# Side-chain changes in a helical minibinder against an M67 family metallopeptidase

## The covered surface and the starting design

The binder covers a largely greasy patch on an M67 family metallopeptidase from the Terrabacteria group. The patch is built from helices that present phenylalanine, methionine, alanine and proline, with a glutamate and an arginine among them. Beside it lies a loop that offers another phenylalanine, a tyrosine and an aspartate. Structures and outcomes here are all computed: each verdict rests on a predicted score for the interface, not on a measured affinity.

Target sequence: MVELPRTLYEEIVGHAQAGWPDEVCGLIGGQSRPDRTYRIANTAETPQVRYLMDPAEQFAAMMDIEGRGWVLYGIYHSHPSTEAYPSATDRGLAFYPDAVYLICSLADREKPVLRAFMIIDDEVREQGLRITEADPGAPDSSKVRSTFP

Starting binder sequence: SFDDRIKEIFDVFERFLMEARNKNPEDLFEKVKKELDELREEVEEETDNPDDKEYLVRAIKFVKRMAEKRLAKLEARQ

Structure prediction before any mutation:
Amino acid sequence: MVELPRTLYEEIVGHAQAGWPDEVCGLIGGQSRPDRTYRIANTAETPQVRYLMDPAEQFAAMMDIEGRGWVLYGIYHSHPSTEAYPSATDRGLAFYPDAVYLICSLADREKPVLRAFMIIDDEVREQGLRITEADPGAPDSSKVRSTFP
Amino acid sequence: SFDDRIKEIFDVFERFLMEARNKNPEDLFEKVKKELDELREEVEEETDNPDDKEYLVRAIKFVKRMAEKRLAKLEARQ
Repeated sequence: MVELPRTLYEEIVGHAQAGWPDEVCGLIGGQSRPDRTYRIANTAETPQVRYLMDPAEQFAAMMDIEGRGWVLYGIYHSHPSTEAYPSATDRGLAFYPDAVYLICSLADREKPVLRAFMIIDDEVREQGLRITEADPGAPDSSKVRSTFP
Repeated sequence: SFDDRIKEIFDVFERFLMEARNKNPEDLFEKVKKELDELREEVEEETDNPDDKEYLVRAIKFVKRMAEKRLAKLEARQ
């Protein structure tokens, strides 16, 4: 069961909507639960059907995650025109078996669909996804300074 | 260039993650350490900008740590 704060849900969906018709991607840092998203530039040659994270942005995000005492909780990307399920390519390139893979489908742009998966050795195991409303109203570190462009 | 170096460092890490599923991960990690040490030497000798050099060395150290953590998890499952 993945418990995703609504603010992070809205950040993922908002990123996907802003990037349509290209795939978008990003990372999620946290410990036992997701705490922060990191938007990463998609540098794929065919971005409408593939994503490839910009290596510099990916490194900066992963180092920020580690520096906060977090782990790589999850990885997300969007499917601008297909269902929210990992493609064969997605499964073959899932190098982080301990991370949750979140896929946002905009096949219906007015009704985004977000699903969560574990992908281990090309095997897909869907996870339950619950959007939580208990976010604190206090300022968080995501508003202070970002090392990511 | 700086971006080329970042890509080289990241490619070493991704290659390790991909191949460790099918090969002896301890032998693979030793190869990765050697490749990262060579990259570090090249960065320290060839990178003039001190901020770029510091960042690249940190990236190399980070990749080595992440690969080592992954190896430890793979060995614990045996």

The binder is a 78-residue minibinder that meets the target through its helices 1 and 3. In the starting model, binder Ile6, Ile9 and Phe10 lie against target Phe59 and its neighbors, while binder Phe13, Glu14, Leu17 and Met18 reach the loop at target Phe95 and Tyr96. On helix 3, binder Phe62 covers target Phe59, Met62, Met63 and Glu66. Binder Arg65 and Lys69 pair with target Glu66, and binder Lys73 and Arg77 pair with target Asp98. Each trial below is compared with the parent, the best design at that point.

## Trial 1: tyrosine in place of Arg65, arginine in place of Lys69

Per the model, binding after tyrosine replaces Arg65 and arginine replaces Lys69, relative to the parent, moves downward. The parent is kept. Both binder residues sit on helix 3 and form salt bridges with target Glu66. Arg69 keeps its salt bridge, but Tyr65 offers only a hydrogen bond. Binder Arg77 also loses its salt bridge with target Asp98. A likely reason is that neutral tyrosine answers the glutamate's charge less well than arginine does, though the two changes are not separated.

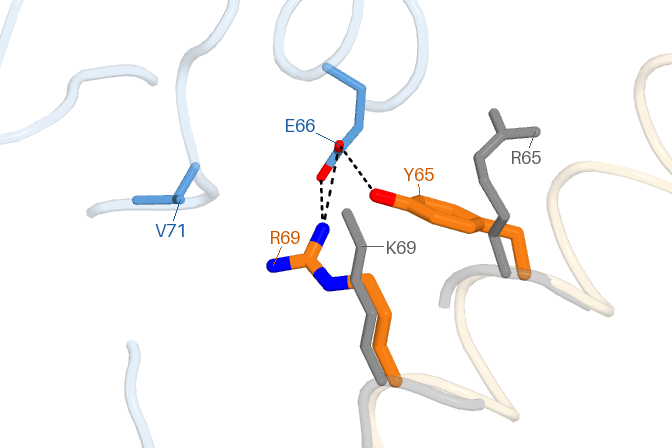
Tyrosine in place of Arg65 and arginine in place of Lys69, near target Glu66 and Val71, with the old side chains gray, the new ones orange and the target's residues blue. Each close-up shows one of several predicted models, with close polar atoms joined by dashes; some don't hold up in repeat predictions, and the text doesn't count them.

## Trial 2: proline in place of Glu14

The variant with proline in place of Glu14 is predicted to bind much less strongly than the parent, which stays in place. Glu14 lies on helix 1, where its side chain rests against target Phe95. With proline there, the model no longer settles on a pose it can trust, so the new contacts cannot be read. Proline fits poorly inside a helix because its backbone nitrogen has no hydrogen to share, and damage to helix 1 is the probable cause.

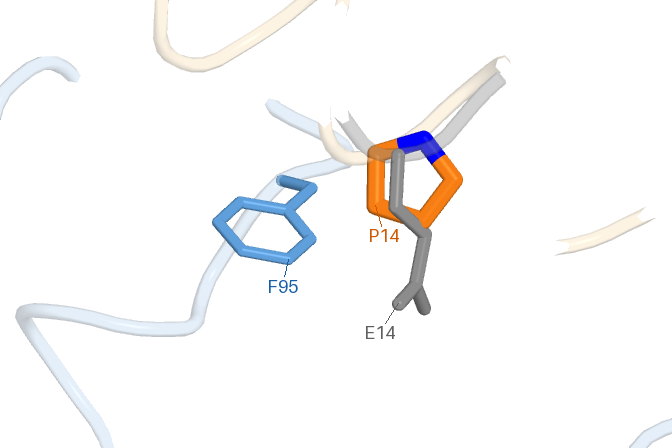
Proline in place of Glu14, laid onto the earlier design's pose, near target Phe95.

## Trial 3: tyrosine in place of Arg77

Scoring of tyrosine in place of Arg77 against the target places it below the parent, which is retained. Arg77, near the end of helix 3, forms a salt bridge with target Asp98, and Tyr77 finds no lasting contact. Other contacts go too: binder Ile6 with target Pro55, Glu14 with Phe95, and Lys69 with Glu66. Binder Ala59 gains target Met63. The lost positive charge opposite an aspartate may explain part of the drop, but the wider changes blur the picture.

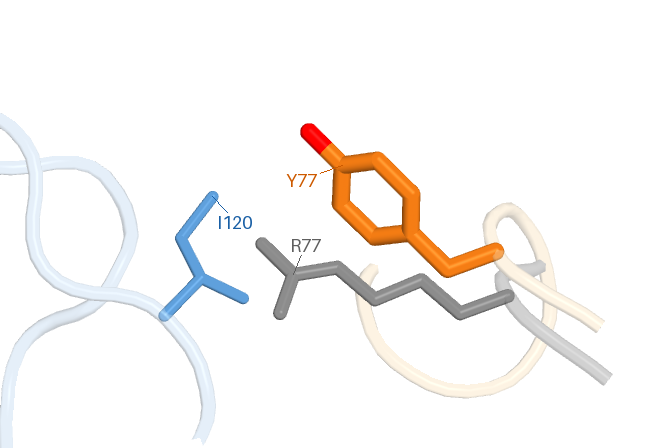
Tyrosine in place of Arg77, with the old binder laid onto the new pose, near target Ile120.

## Trial 4: valine in place of Tyr55

For valine in place of Tyr55, the predicted binding call is unchanged relative to the parent, and the change is not carried forward. Tyr55 sits on helix 3 against target Met63. The smaller Val55 touches target Phe59 instead, while binder Ile9 loses its own contact with Phe59. One greasy contact seems to stand in for another, which would fit the level result.

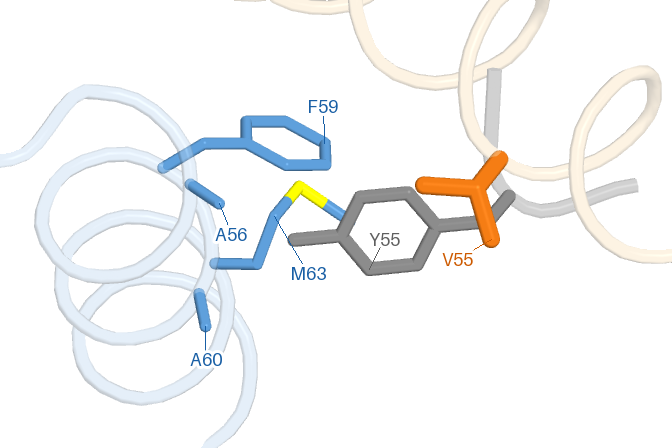
Valine in place of Tyr55, near target Ala56, Phe59, Ala60 and Met63.

## Trial 5: arginine in place of Phe62

Per the model, binding after arginine replaces Phe62, relative to the parent, moves downward, so the parent remains. Phe62 is the broad greasy contact of helix 3, touching target Phe59, Met62, Met63 and Glu66. Arg62 keeps Met63 and Glu66 and adds a salt bridge with Glu66, but it gives up Phe59 and Met62. Binder Lys73 gains some packing against target Asp98. The new charge pairing apparently does not repay the lost hydrophobic contact.

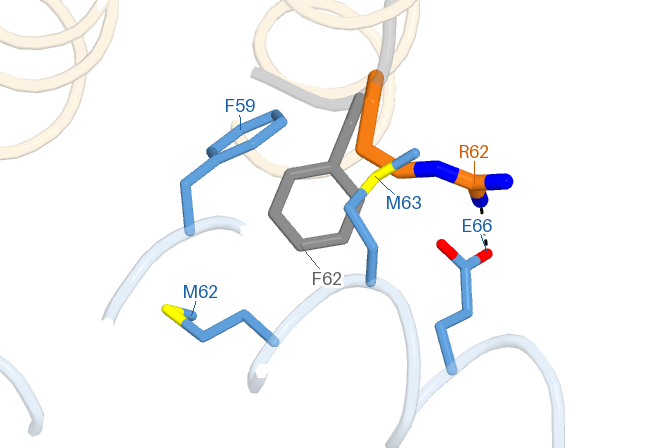
Arginine in place of Phe62, near target Phe59, Met62, Met63 and Glu66.

## Trial 6: methionine in place of Ile9, serine in place of Met18

The variant with methionine in place of Ile9 and serine in place of Met18 is predicted to bind less strongly than the parent, which is kept. Both positions are on helix 1. Ile9 rests on target Phe59, and Met9 only grazes it; Met18 rests on target Phe95, and Ser18 has no stable contact. Binder Leu17 loses target Tyr96, and Lys69 and Arg77 lose their salt bridges with Glu66 and Asp98. Binder Arg58 gains Met63. Small, polar serine is a poor partner for an aromatic ring, but the trial cannot say which change costs more.

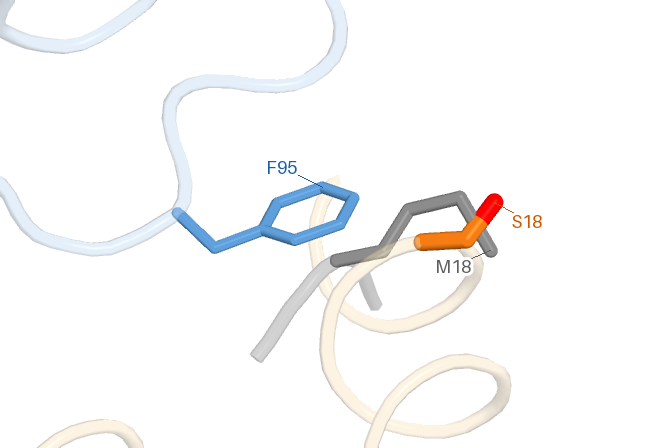
Serine in place of Met18, near target Phe95.

## Trial 7: methionine in place of Glu14, valine in place of Leu28

Scoring of methionine in place of Glu14 together with valine in place of Leu28 places the variant above the parent. It becomes the new parent. Met14, on helix 1, still covers target Phe95, now with a greasy side chain rather than a charged one. Position 28, on helix 2, has no steady target contact before or after.

Elsewhere, binder Arg21 gains a hydrogen bond to the backbone of target Gly92 and packs against Phe95, and binder Phe10 gains Pro55. Binder Ile6 loses Pro55, and Arg77 loses its salt bridge with Asp98. Methionine suits an aromatic neighbor better than glutamate does, which may help, but the gain belongs to the pair of changes.

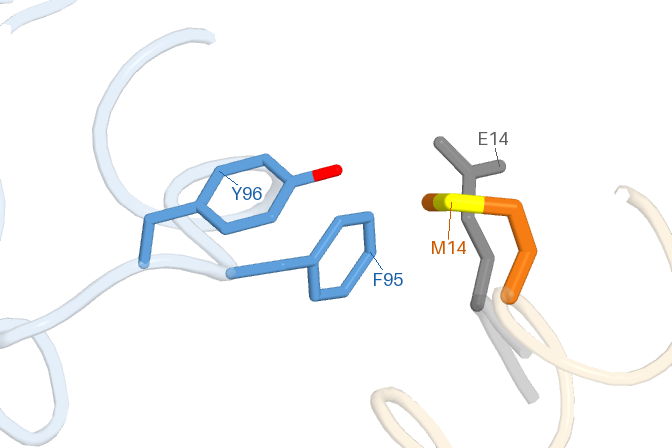
Methionine in place of Glu14, near target Phe95 and Tyr96.

## Trial 8: leucine in place of Arg21

For leucine in place of Arg21, the predicted binding call is weakened relative to the parent, which stands. Arg21, toward the end of helix 1, bonds to the backbone of target Gly92 and lies along Phe95. Leu21 loses both contacts and merely brushes target Asp121. Leucine's side chain cannot form hydrogen bonds, a plausible reason for the loss.

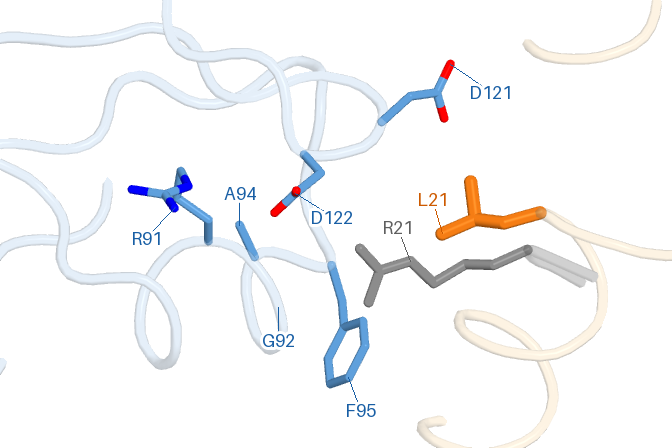
Leucine in place of Arg21, near target Arg91, Gly92, Ala94, Phe95, Asp121 and Asp122.

## Trial 9: leucine in place of Phe10, tyrosine in place of Arg21

Per the model, binding after leucine replaces Phe10 and tyrosine replaces Arg21, relative to the parent, moves downward. The parent does not change. Both positions are on helix 1, and the whole pose shifts. Leu10 keeps target Phe59 and gains Ala56 but loses Pro55 and Gln58. Tyr21 packs on Gly92, Leu93 and Phe95 without the hydrogen bond to Gly92.

Binder Ile6 loses Ala56 and Phe59, and Met14 loses Phe95, while Phe13 gains Phe59. With two changes and a moved binder, the contacts do not single out a cause.

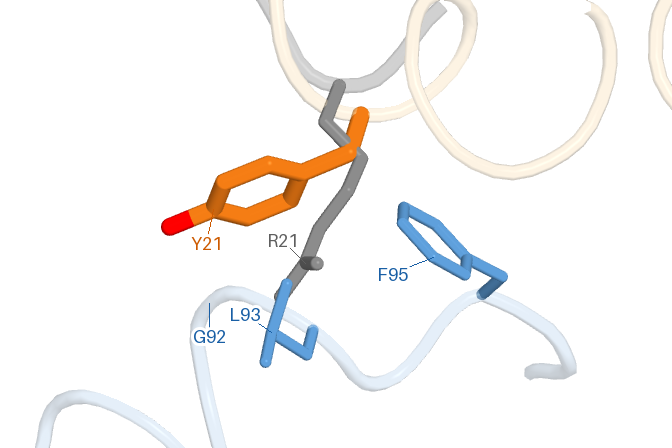
Tyrosine in place of Arg21, with the old binder laid onto the new pose, near target Gly92, Leu93 and Phe95.

## Trial 10: histidine in place of Phe10

The variant with histidine in place of Phe10 is predicted to bind more strongly than the parent, and it takes over as parent. Phe10 packs on target Pro55, Gln58 and Phe59. His10 still covers Pro55 and Phe59 but meets Gln58 through a hydrogen bond. Binder Ile6 regains Pro55, while Ala59 loses Phe59. The likely advantage is that histidine is both aromatic and polar, matching a spot where greasy residues sit beside a glutamine.

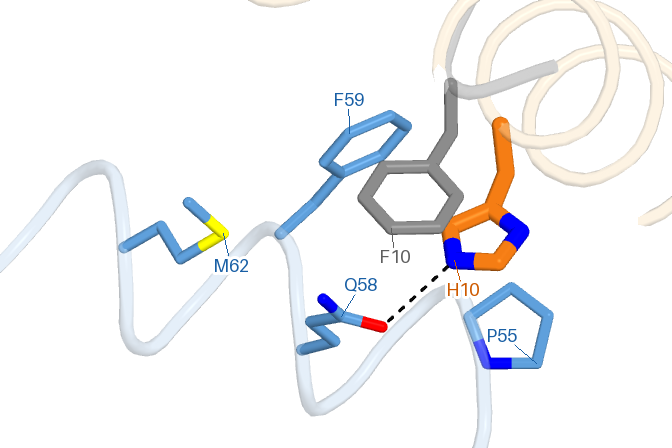
Histidine in place of Phe10, near target Pro55, Gln58, Phe59 and Met62.

## Trial 11: valine in place of Ala59

Scoring of valine in place of Ala59 against the target places it far above the parent, and the change is carried forward. Ala59 lies on helix 3 and makes only slight contact with target Met63. Val59 packs on both Phe59 and Met63, and binder Phe13 gains Met62. The larger hydrophobic side chain probably fills space that alanine leaves open between greasy residues.

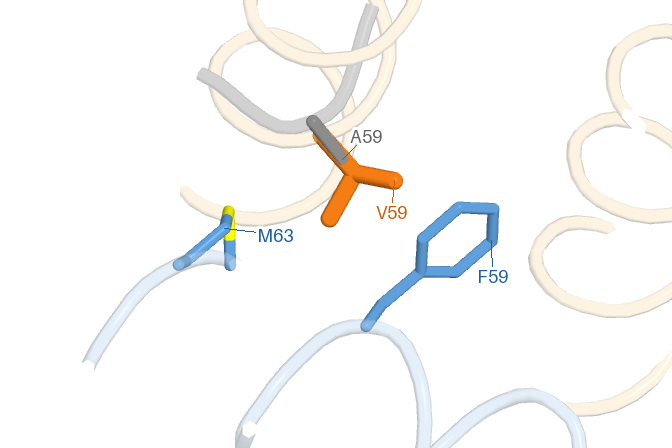
Valine in place of Ala59, near target Phe59 and Met63.

## Trial 12: lysine in place of Arg21

For lysine in place of Arg21, the predicted binding call is unchanged relative to the parent, which is retained. Lys21 keeps its packing on target Phe95. It loses the hydrogen bond to Gly92 but forms a salt bridge with Asp122. One polar contact appears to offset the other, as lysine keeps the positive charge.

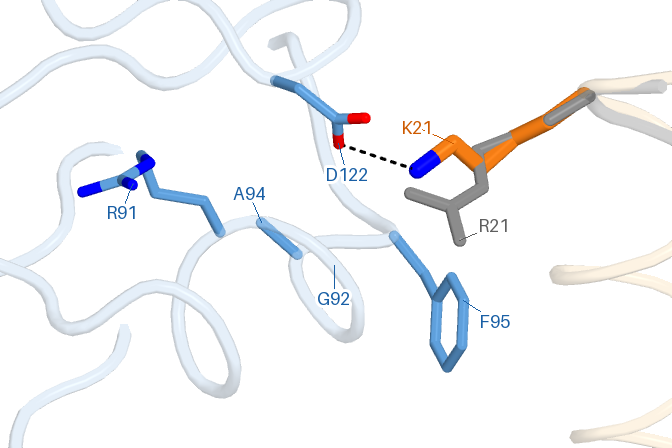
Lysine in place of Arg21, near target Arg91, Gly92, Ala94, Phe95 and Asp122.

## Trial 13: leucine in place of Phe13

Per the model, binding after leucine replaces Phe13, relative to the parent, moves neither up nor down, and the parent stays. Phe13, on helix 1, packs on target Met62. Leu13 leaves that residue and has only a faint contact with Phe59, but binder Met66 now covers Met62. That replacement may be why the change costs so little.

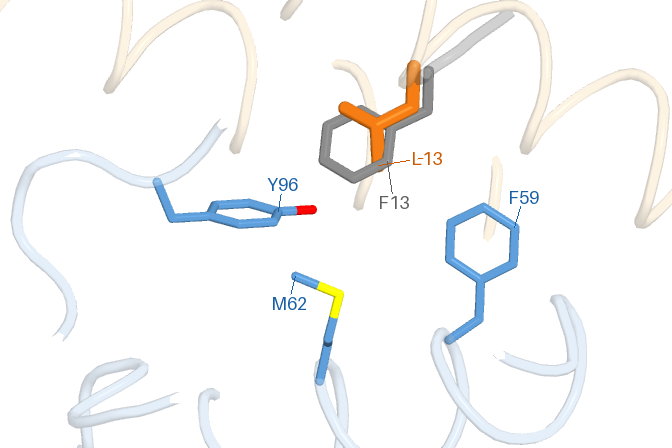
Leucine in place of Phe13, near target Phe59, Met62 and Tyr96.

## Trial 14: isoleucine in place of Met18

The variant with isoleucine in place of Met18 is predicted to bind as strongly as the parent, which is kept. Ile18 holds the contact with target Phe95, one hydrophobic side chain replacing another. Binder Phe13 loses Met62, with no visible penalty in the prediction.

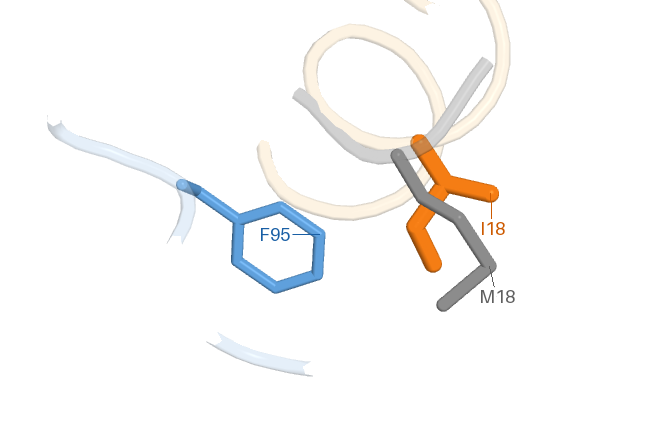
Isoleucine in place of Met18, near target Phe95.

## Trial 15: glutamine in place of Met18

Scoring of glutamine in place of Met18 against the target places it level with the parent, which remains. Gln18 is polar yet still packs on target Phe95, and no other contact changes. Its length may let it cover the ring despite the polar end.

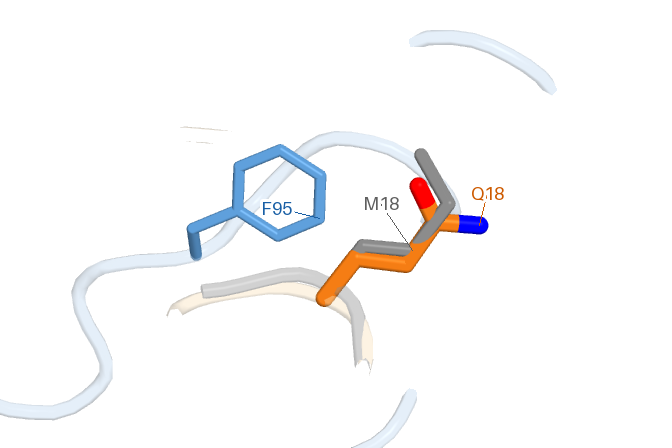
Glutamine in place of Met18, near target Phe95.

## Trial 16: glycine in place of Met14

For glycine in place of Met14, the predicted binding call is unchanged relative to the parent, so the change is not adopted. Gly14 has no side chain to cover target Phe95, and binder Phe13 also loses Met62. The contacts alone do not explain why these losses carry no predicted cost; other binder residues on Phe95 may be enough.

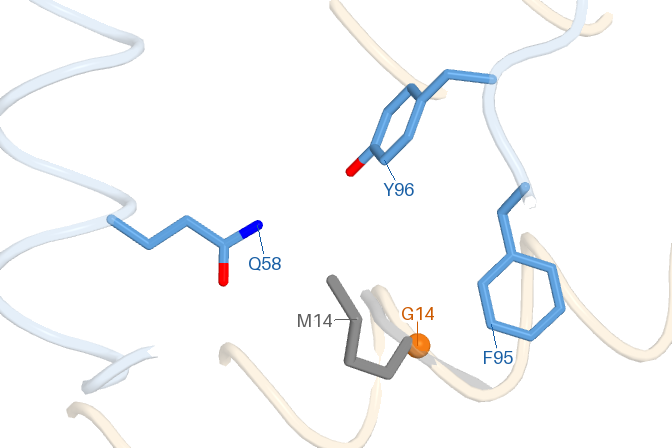
Glycine in place of Met14, near target Gln58, Phe95 and Tyr96.

## The best design

The overall best is the parent from Trial 11, predicted to be far better than the starting design. It carries His10, Met14, Val28 and Val59.

Final binder sequence: SFDDRIKEIHDVFMRFLMEARNKNPEDVFEKVKKELDELREEVEEETDNPDDKEYLVRVIKFVKRMAEKRLAKLEARQ

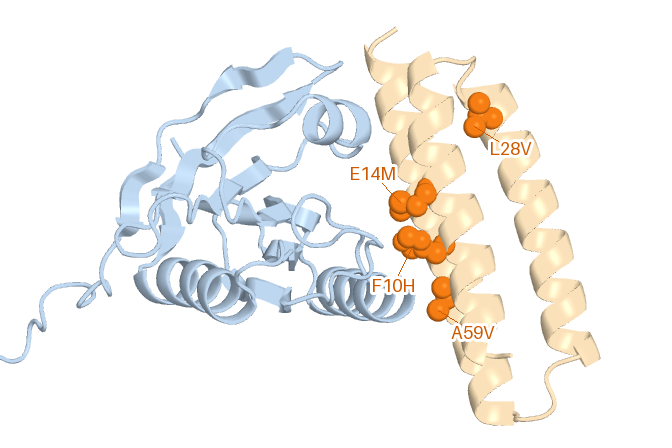
The whole final complex, with the target pale blue, the binder pale orange and the side chains that differ from the start shown as orange spheres.

## What this target wants from a binder

The predictions favor a hydrophobic core around target Phe59, Met62 and Met63. Position 59 favors valine over alanine, the clearest single gain. Position 62 favors phenylalanine over arginine, even though arginine gains a salt bridge. Position 55 accepts tyrosine or valine, and position 13 accepts phenylalanine or leucine. Position 10 favors histidine, which pairs an aromatic ring with a hydrogen bond to target Gln58.

Near target Gly92 and Phe95, position 21 favors a long, positively charged side chain: arginine and lysine score alike, and leucine scores worse. Tyrosine also falls short there, but only alongside a change at position 10. Position 18 tolerates methionine, isoleucine or glutamine, all of which cover Phe95. Serine loses that contact, though it was tried only with a change at position 9.

Position 14 should avoid proline. Methionine there belongs to an improved pair, yet glycine later scores level with it, so its own share is uncertain. Positive charges facing target Glu66 and Asp98 look worth keeping at positions 65 and 77, with some doubt: the change at 65 came with another, and the salt bridge from Arg77 is also missing in a variant that improves.